# Mutations at an antibody interface with a DUF2147 protein

The target was a DUF2147 domain-containing protein.

Target sequence: MIKFKLPALFLSIAMLAACGQSGSEYVGKWVSTKNEKNTMVIDRNGDGFMVRISETSFLTGKPRNRNFPATLEDGLLHFSVGMGEVTLAVDEATGHLTGGNADYKKQDE

Starting antibody Fv: VH: QVQLVQSGAEVKKPGASVKVSCKAFGYFFSIQPMHWVRQAPGQGLEWVGWINPSSGKTNYAQKFQGRVTMTRDTSISTAYMELSRLRSDDTAVYYCARQSDEYPVPLIWGQGTMVTVSS VL: DIQMTQSPSSVSASVGDRVTIACRASESISNYLNWYQQRPGKAPQLLIYAADNLVSGVPSRFSGSGSGTDFTLTINSLQPEDFATYYCQQSLSTPWTFGGGTKLEIK

Predicted complex (target, then binder):
Amino acid sequence: MIKFKLPALFLSIAMLAACGQSGSEYVGKWVSTKNEKNTMVIDRNGDGFMVRISETSFLTGKPRNRNFPATLEDGLLHFSVGMGEVTLAVDEATGHLTGGNADYKKQDE
Amino acid sequence: QVQLVQSGAEVKKPGASVKVSCKAFGYFFSIQPMHWVRQAPGQGLEWVGWINPSSGKTNYAQKFQGRVTMTRDTSISTAYMELSRLRSDDTAVYYCARQSDEYPVPLIWGQGTMVTVSS
Amino acid sequence: DIQMTQSPSSVSASVGDRVTIACRASESISNYLNWYQQRPGKAPQLLIYAADNLVSGVPSRFSGSGSGTDFTLTINSLQPEDFATYYCQQSLSTPWTFGGGTKLEIK
């Protein structure tokens, strides 16, 4: 007589796995609230993240793309841009990606 | 928006040194040089030099070689220019300017720092 | 060092006028010539790079021309905000050098 046990343990494991993914709130496509042509795509990259930025050039007015490896520290996303470090956070009240004077809204999936 | 904010005006005596700071606000997705340019009262623009923020490498106009030191602190997004053995003809507004990524030209300018050298 | 010579040193003009400003390099700089506008008490602002390319957001009444040693900035139909000092600058080789400036004054 074969008895199958489902899914309380399975549900518990799934909940623990979801809670174990630090920085999931950063992953996705983000669009600037100040200029809809400016975007960030944030993906996981090994133990950290890759921030892929498409911006309008101040010089040419044309789009350009750059990629920055980033790390999560104390819930904040950090990456270097030559002269300094950018720190990004997801604002709990708005759900926007913020940092410096940047303000990006997550694009729906 | 990206901007450069410089330290406040300075009054110095001849023979002293001055260190001007230039802090980047907003995010800068650039590794291009930070330039320093000065302008004496009522005069034109004079290039002092640049610093590569990634390497710390510098290039100074020969006129300032031996008296100028450009540095940066990447942890606070700040560049510095120090000018030593000041004399009255060093009285000027000192600007920092970030070079464009696409072309070798200063694009984003700080507001300037007045340095006055007087007895 | 590459010397940059601007002319005229000043010009008096009215709103609606066309103004041309000349810049000459002491040796060929190809198209490595840039133009700046500086209003009194303000930092310079880049208008034109690589001789004839308008910076994004600069009004189309501004144009640049030239290559080699001789360059021109043209302002068509002057506006009140155009009364400023204009500088050319070479970026071919260090030290980067500026022209002496051209002060554009309202008549």

All structures and binding outcomes here were computed predictions, not experimental measurements.

## CDR-H1, CDR-H2 and the target's Val81–Val86 stretch

Heavy-chain Ser30Pro/Met34Glu/Ser54Asn (numbered sequentially along each chain) left predicted binding about the same. Pro30 rested against target Val81 and Asn54 against target Glu85, where both serines had only grazed the surface, while Glu34 gave up methionine's contact with target Met83. The pose shifted, taking heavy-chain Phe29 away from target Phe68 and Phe79 and toward Leu88 and Ala102. Gains and losses may have cancelled, and the starting design remained the current lead.

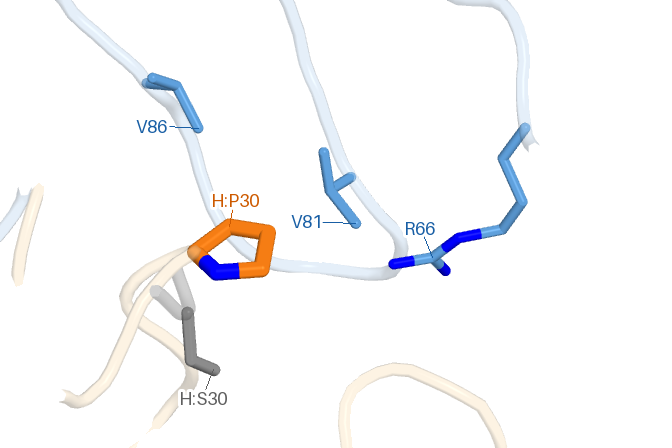
Heavy-chain Ser30Pro near target Arg66, Val81 and Val86, with the old binder overlaid on the new pose (old side chain gray, new orange, target blue). Each close-up shows one of several predicted models, with close polar atoms joined by dashes; the description keeps to bonds found in a majority of the models.

## CDR-H3 and the light chain around target Ser57–Arg66

Light-chain Ser56Gln roughly matched the current lead in the predictions and was not kept. Packing moved from target Thr60 to Gly61, but the hydrogen bond to target Leu59 survived. That bond joined two backbones, which probably made the side chain less important.

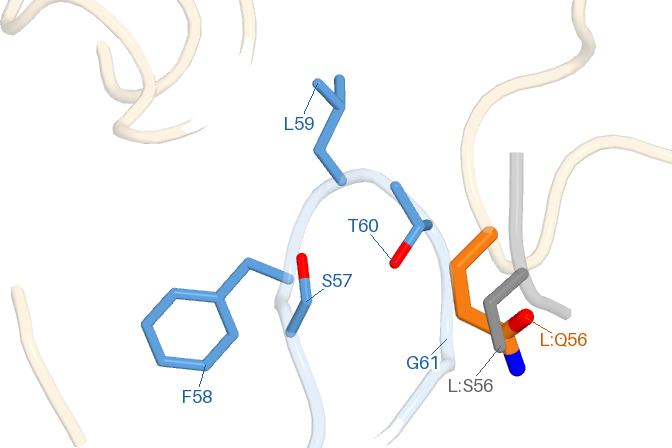
Light-chain Ser56Gln beside target Ser57 through Gly61.

The candidate combining heavy-chain Asp101Glu/Tyr103Ala with light-chain Tyr49Phe was predicted to engage the target less strongly than the current lead. Asp101 had formed salt bridges with target Arg64 and Arg66, while Tyr49 had lain against target Leu59 and Tyr103 had brushed it. The candidate could not be placed reliably, so its contacts offered no explanation.

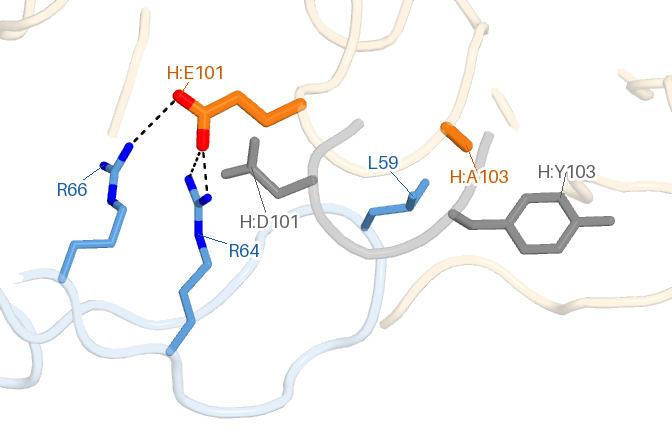
Heavy-chain Asp101Glu/Tyr103Ala with target Leu59, Arg64 and Arg66.

## CDR-H1 and the target's strands

Heavy-chain Tyr27His/Phe29Asn/Ser54Asp lowered modelled affinity sharply. Tyr27 had contacted target Ala102 and Tyr104, and Phe29 had nestled among target Ile53, Phe68, Phe79, Val81 and Val86. Smaller, more polar residues would plausibly cover this hydrophobic surface poorly, although no dependable pose emerged and none of the mutations was tested alone.

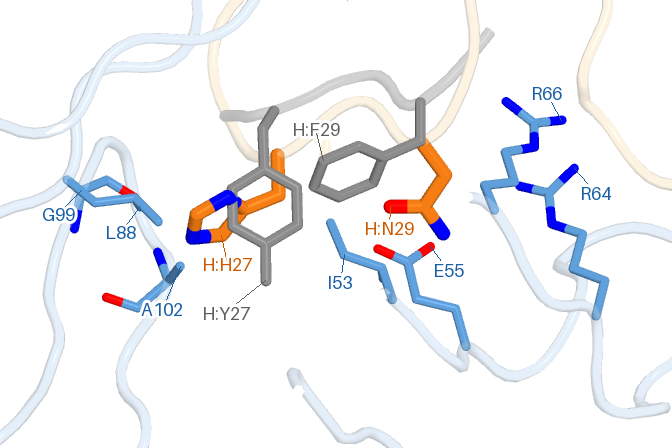
Heavy-chain Tyr27His/Phe29Asn overlaid on the earlier pose, near target Ile53, Arg66, Leu88 and Ala102.

Heavy-chain Phe28Leu/Ile31Tyr/Ser100Asn had little consequence for predicted binding and was set aside. In a shifted pose, Tyr31 lay along target Gly84, Glu85 and Val86, whereas isoleucine had met Gly82. Asn100 settled on target Leu59, and position 28 stayed peripheral. Losses elsewhere, including the backbone hydrogen bond from heavy-chain Phe29 to target Arg66, may have offset the added packing.

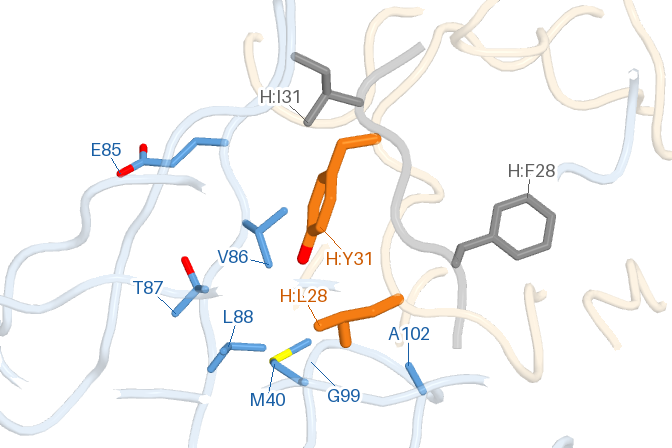
Heavy-chain Phe28Leu/Ile31Tyr near target Met40, Glu85 and Val86, with the old binder overlaid on the new pose.

## The target's arginine pair and Phe58–Leu59 loop

Heavy-chain Ile31Glu/Asp101Phe with light-chain Tyr49Ile was predicted to underperform the current lead. These mutations removed an acidic partner of target Arg64 and Arg66, took an aromatic ring from target Leu59, and put a charge where Ile31 had met target Gly82. Any could have mattered, and the new pose was too uncertain to interpret.

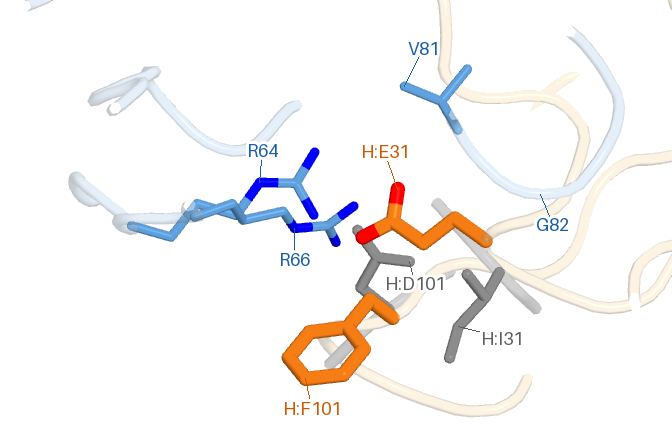
Heavy-chain Ile31Glu/Asp101Phe overlaid on the earlier pose, with target Arg64, Arg66, Val81 and Gly82.

With heavy-chain Ser54Gly/Leu107Phe and light-chain Leu54Asn, the antibody was expected to bind about as strongly as the current lead, which stayed in place. Phe107 covered target Phe58 and Leu59 as leucine had, suggesting room for either large hydrophobic residue. Position 54 of each chain made at most a glancing contact before or after.

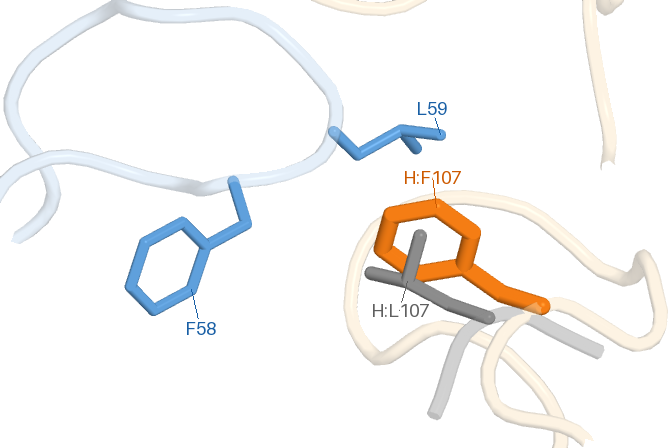
Heavy-chain Leu107Phe beside target Phe58 and Leu59.

Per the model, heavy-chain Asp101Asn/Leu107Tyr with light-chain Ser56Thr probably lowered affinity. Asparagine lacked the charge that had paired Asp101 with the target arginines, while the other mutations altered residues touching target Phe58, Leu59 and Thr60. Charge loss was a plausible cause, but there was no trustworthy pose to check it against.

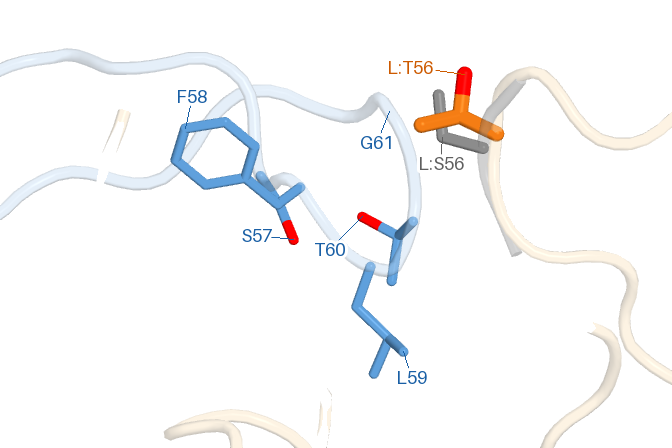
Light-chain Ser56Thr overlaid on the earlier pose, beside target Ser57 through Gly61.

## CDR-H1 around target Met83

Heavy-chain Ser30Thr/Pro33Tyr with light-chain Val55Ala greatly strengthened predicted binding, and this candidate became the current lead. Thr30 hydrogen-bonded to the backbone of target Glu85, where serine had only skimmed the surface. Tyr33 lay against target Met83, a favorable pairing of aromatic ring and sulfur-containing side chain, whereas proline had made no lasting contact. Ala55 largely withdrew from target Leu59.

The pose also moved. Heavy-chain Phe28 gained target Met40 and Val86, and the heavy-chain Ala24 backbone bonded to target Asn101, while heavy-chain Phe29 left target Ile53 and Phe68. This candidate alone could not show which mutation was responsible.

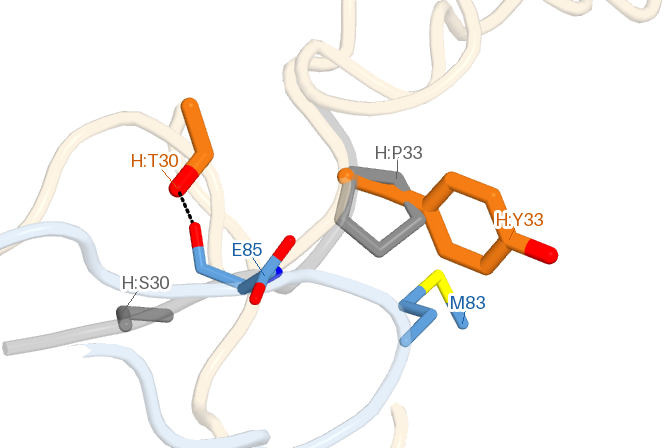
Heavy-chain Ser30Thr/Pro33Tyr with target Met83 and Glu85, the old binder overlaid on the new pose.

Heavy-chain Ile31Ala outperformed the current lead in the predictions and was carried forward. Alanine kept isoleucine's contact with target Val81 and added a hydrogen bond between its own backbone and that of target Met83, perhaps because the smaller side chain let the loops approach. Heavy-chain Asn52 also reached Met83. The gain came despite heavy-chain Asp101 losing its salt bridge to target Arg66.

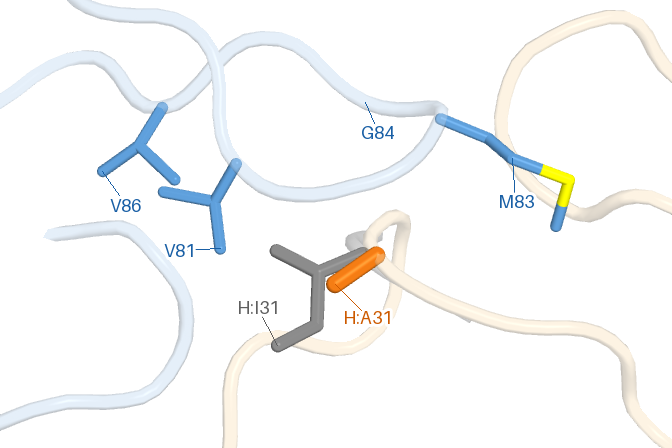
Heavy-chain Ile31Ala with target Val81, Met83, Gly84 and Val86.

The heavy-chain Gln32Phe/Met34Ile/Tyr103Phe candidate was modelled as binding more strongly than the current lead and replaced it. Direct contacts did not explain this: before and after, position 32 only grazed target Met83, position 103 grazed target Leu59, and position 34 had no stable partner. The effect may have been indirect, since heavy-chain Phe28 exchanged target Ile53 and Val81 for Met40, Leu88 and Gly99.

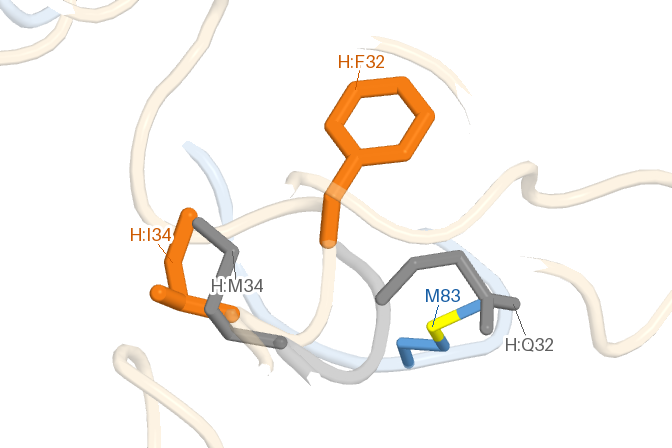
Heavy-chain Gln32Phe/Met34Ile near target Met83.

## Both chains at target Leu59

Heavy-chain Ser100Asp/Phe103Tyr/Leu107Val reduced computed affinity and was dropped. The shorter Val107 kept target Phe58 but lost Leu59, against which the charged Asp100 now pressed. Tyr103 remained marginal, and heavy-chain Gln99 lost target Met83. Trading a hydrophobic neighbor of Leu59 for an acidic one may have been the cost, though neither change was isolated.

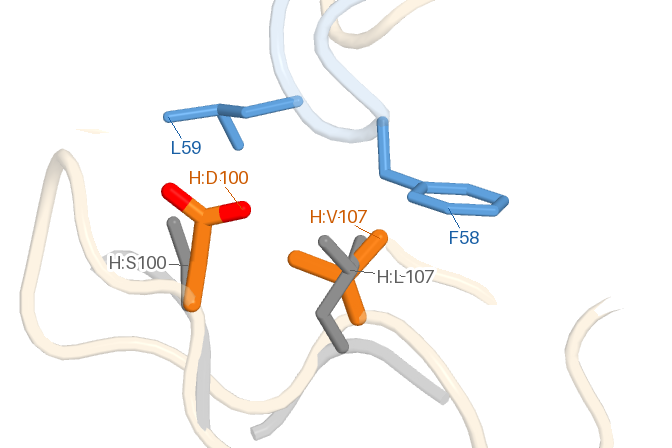
Heavy-chain Ser100Asp/Leu107Val beside target Phe58 and Leu59.

Light-chain Tyr49Arg severely weakened predicted binding. Arginine still reached target Leu59, but a flexible, charged side chain was probably a poor substitute for an aromatic ring against leucine. Light-chain Ser56 also lost target Thr60, and heavy-chain Phe28 lost target Tyr104. Tyr49 was retained.

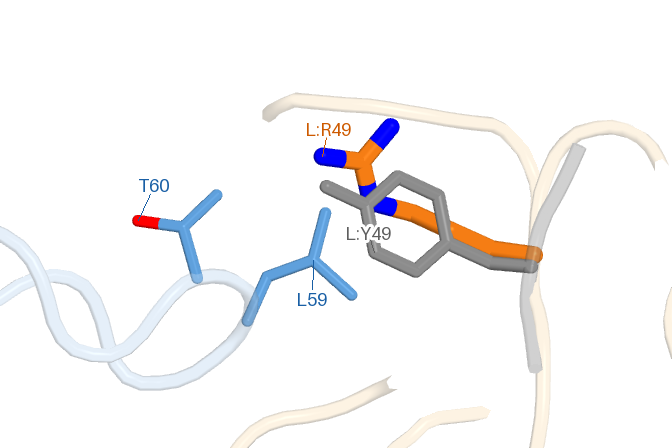
Light-chain Tyr49Arg beside target Leu59 and Thr60.

Light-chain Ala55Leu came out about level with the current lead in the model, so alanine stayed. Leucine turned a faint contact with target Leu59 into full packing, yet the extra coverage apparently added little.

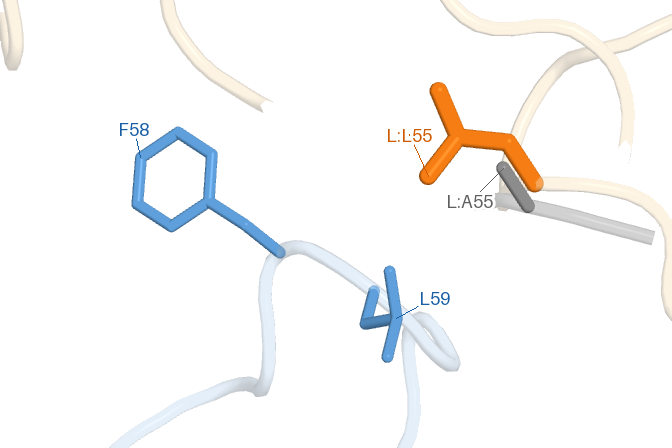
Light-chain Ala55Leu near target Phe58 and Leu59.

## CDR-L1

The light-chain Ile29Val candidate was predicted to engage the target about as strongly as the current lead and was not adopted. Neither residue held a contact with the target. Heavy-chain Gln99 lost target Met83 here too, suggesting that this contact was dispensable.

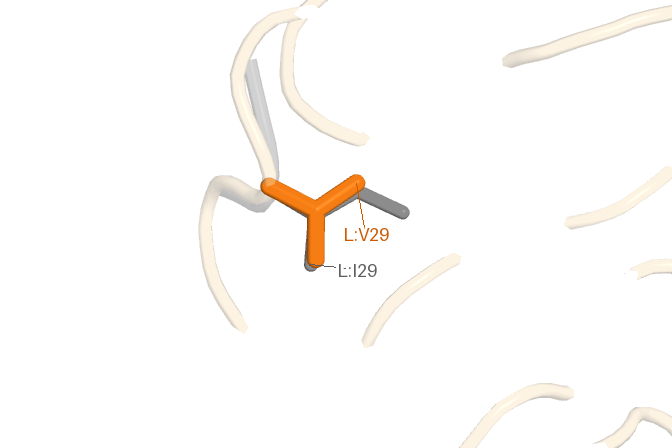
Light-chain Ile29Val, with no target residue close enough to draw.

## Heavy-chain position 33

According to the model, the heavy-chain reversion Tyr33Pro probably lowered affinity, so tyrosine stayed. Proline now touched target Met83, and heavy-chain Trp50 joined it as Gln99 fell away. This single mutation showed that Tyr33 contributed in its own right, plausibly by offering methionine a broader, aromatic surface.

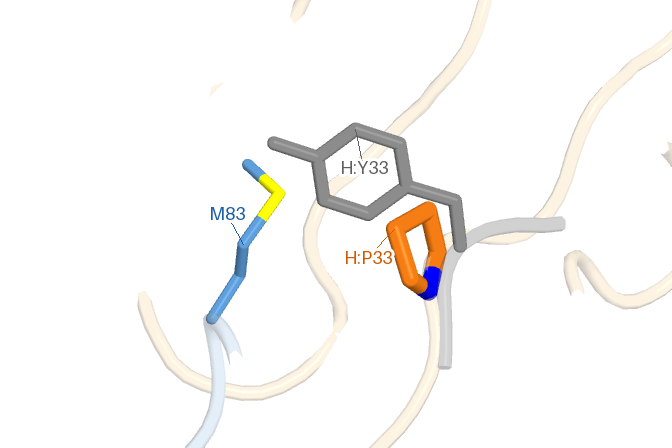
Heavy-chain Tyr33Pro beside target Met83.

## The whole interface

The best design carried heavy-chain Ser30Thr/Ile31Ala/Gln32Phe/Pro33Tyr/Met34Ile/Tyr103Phe and light-chain Val55Ala. It was predicted to bind far better than the starting design, with a confidently modelled interface.

Final sequence: VH: QVQLVQSGAEVKKPGASVKVSCKAFGYFFTAFYIHWVRQAPGQGLEWVGWINPSSGKTNYAQKFQGRVTMTRDTSISTAYMELSRLRSDDTAVYYCARQSDEFPVPLIWGQGTMVTVSS VL: DIQMTQSPSSVSASVGDRVTIACRASESISNYLNWYQQRPGKAPQLLIYAADNLASGVPSRFSGSGSGTDFTLTINSLQPEDFATYYCQQSLSTPWTFGGGTKLEIK

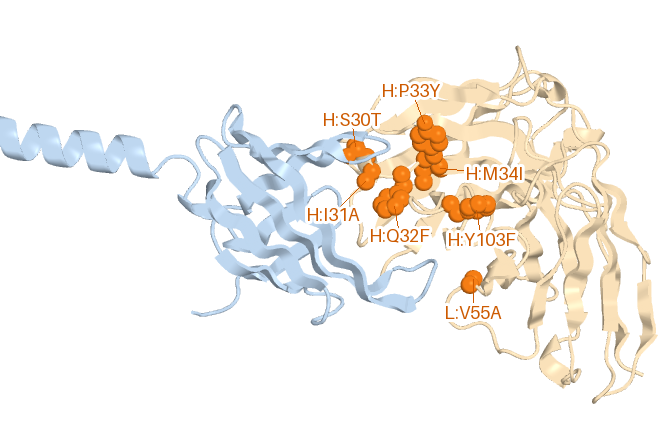
The final complex, with the target pale blue, the antibody pale orange and the side chains that differ from the start as orange spheres.

The predictions favored a CDR-H1 fitted closely to the target's Met83 region, with an aromatic residue at heavy-chain 33, a small one at 31 and a threonine hydroxyl at 30 for the backbone of target Glu85. Heavy-chain Phe28 covered the hydrophobic patch around target Met40, Val86 and Leu88. At target Phe58 and Leu59, they favored a large hydrophobic residue at heavy-chain 107 and tyrosine at light-chain 49, supported by the backbone of light-chain 56. Acidic heavy-chain Asp101 and Glu102 paired with target Arg64, and Asp101 also with Arg66.

The clearest thing to avoid was arginine at light-chain 49. On weaker evidence from combined mutations, the predictions also disfavored polar replacements for heavy-chain Tyr27 and Phe29, replacement of heavy-chain Asp101, and added charge with reduced hydrophobic cover beside target Leu59.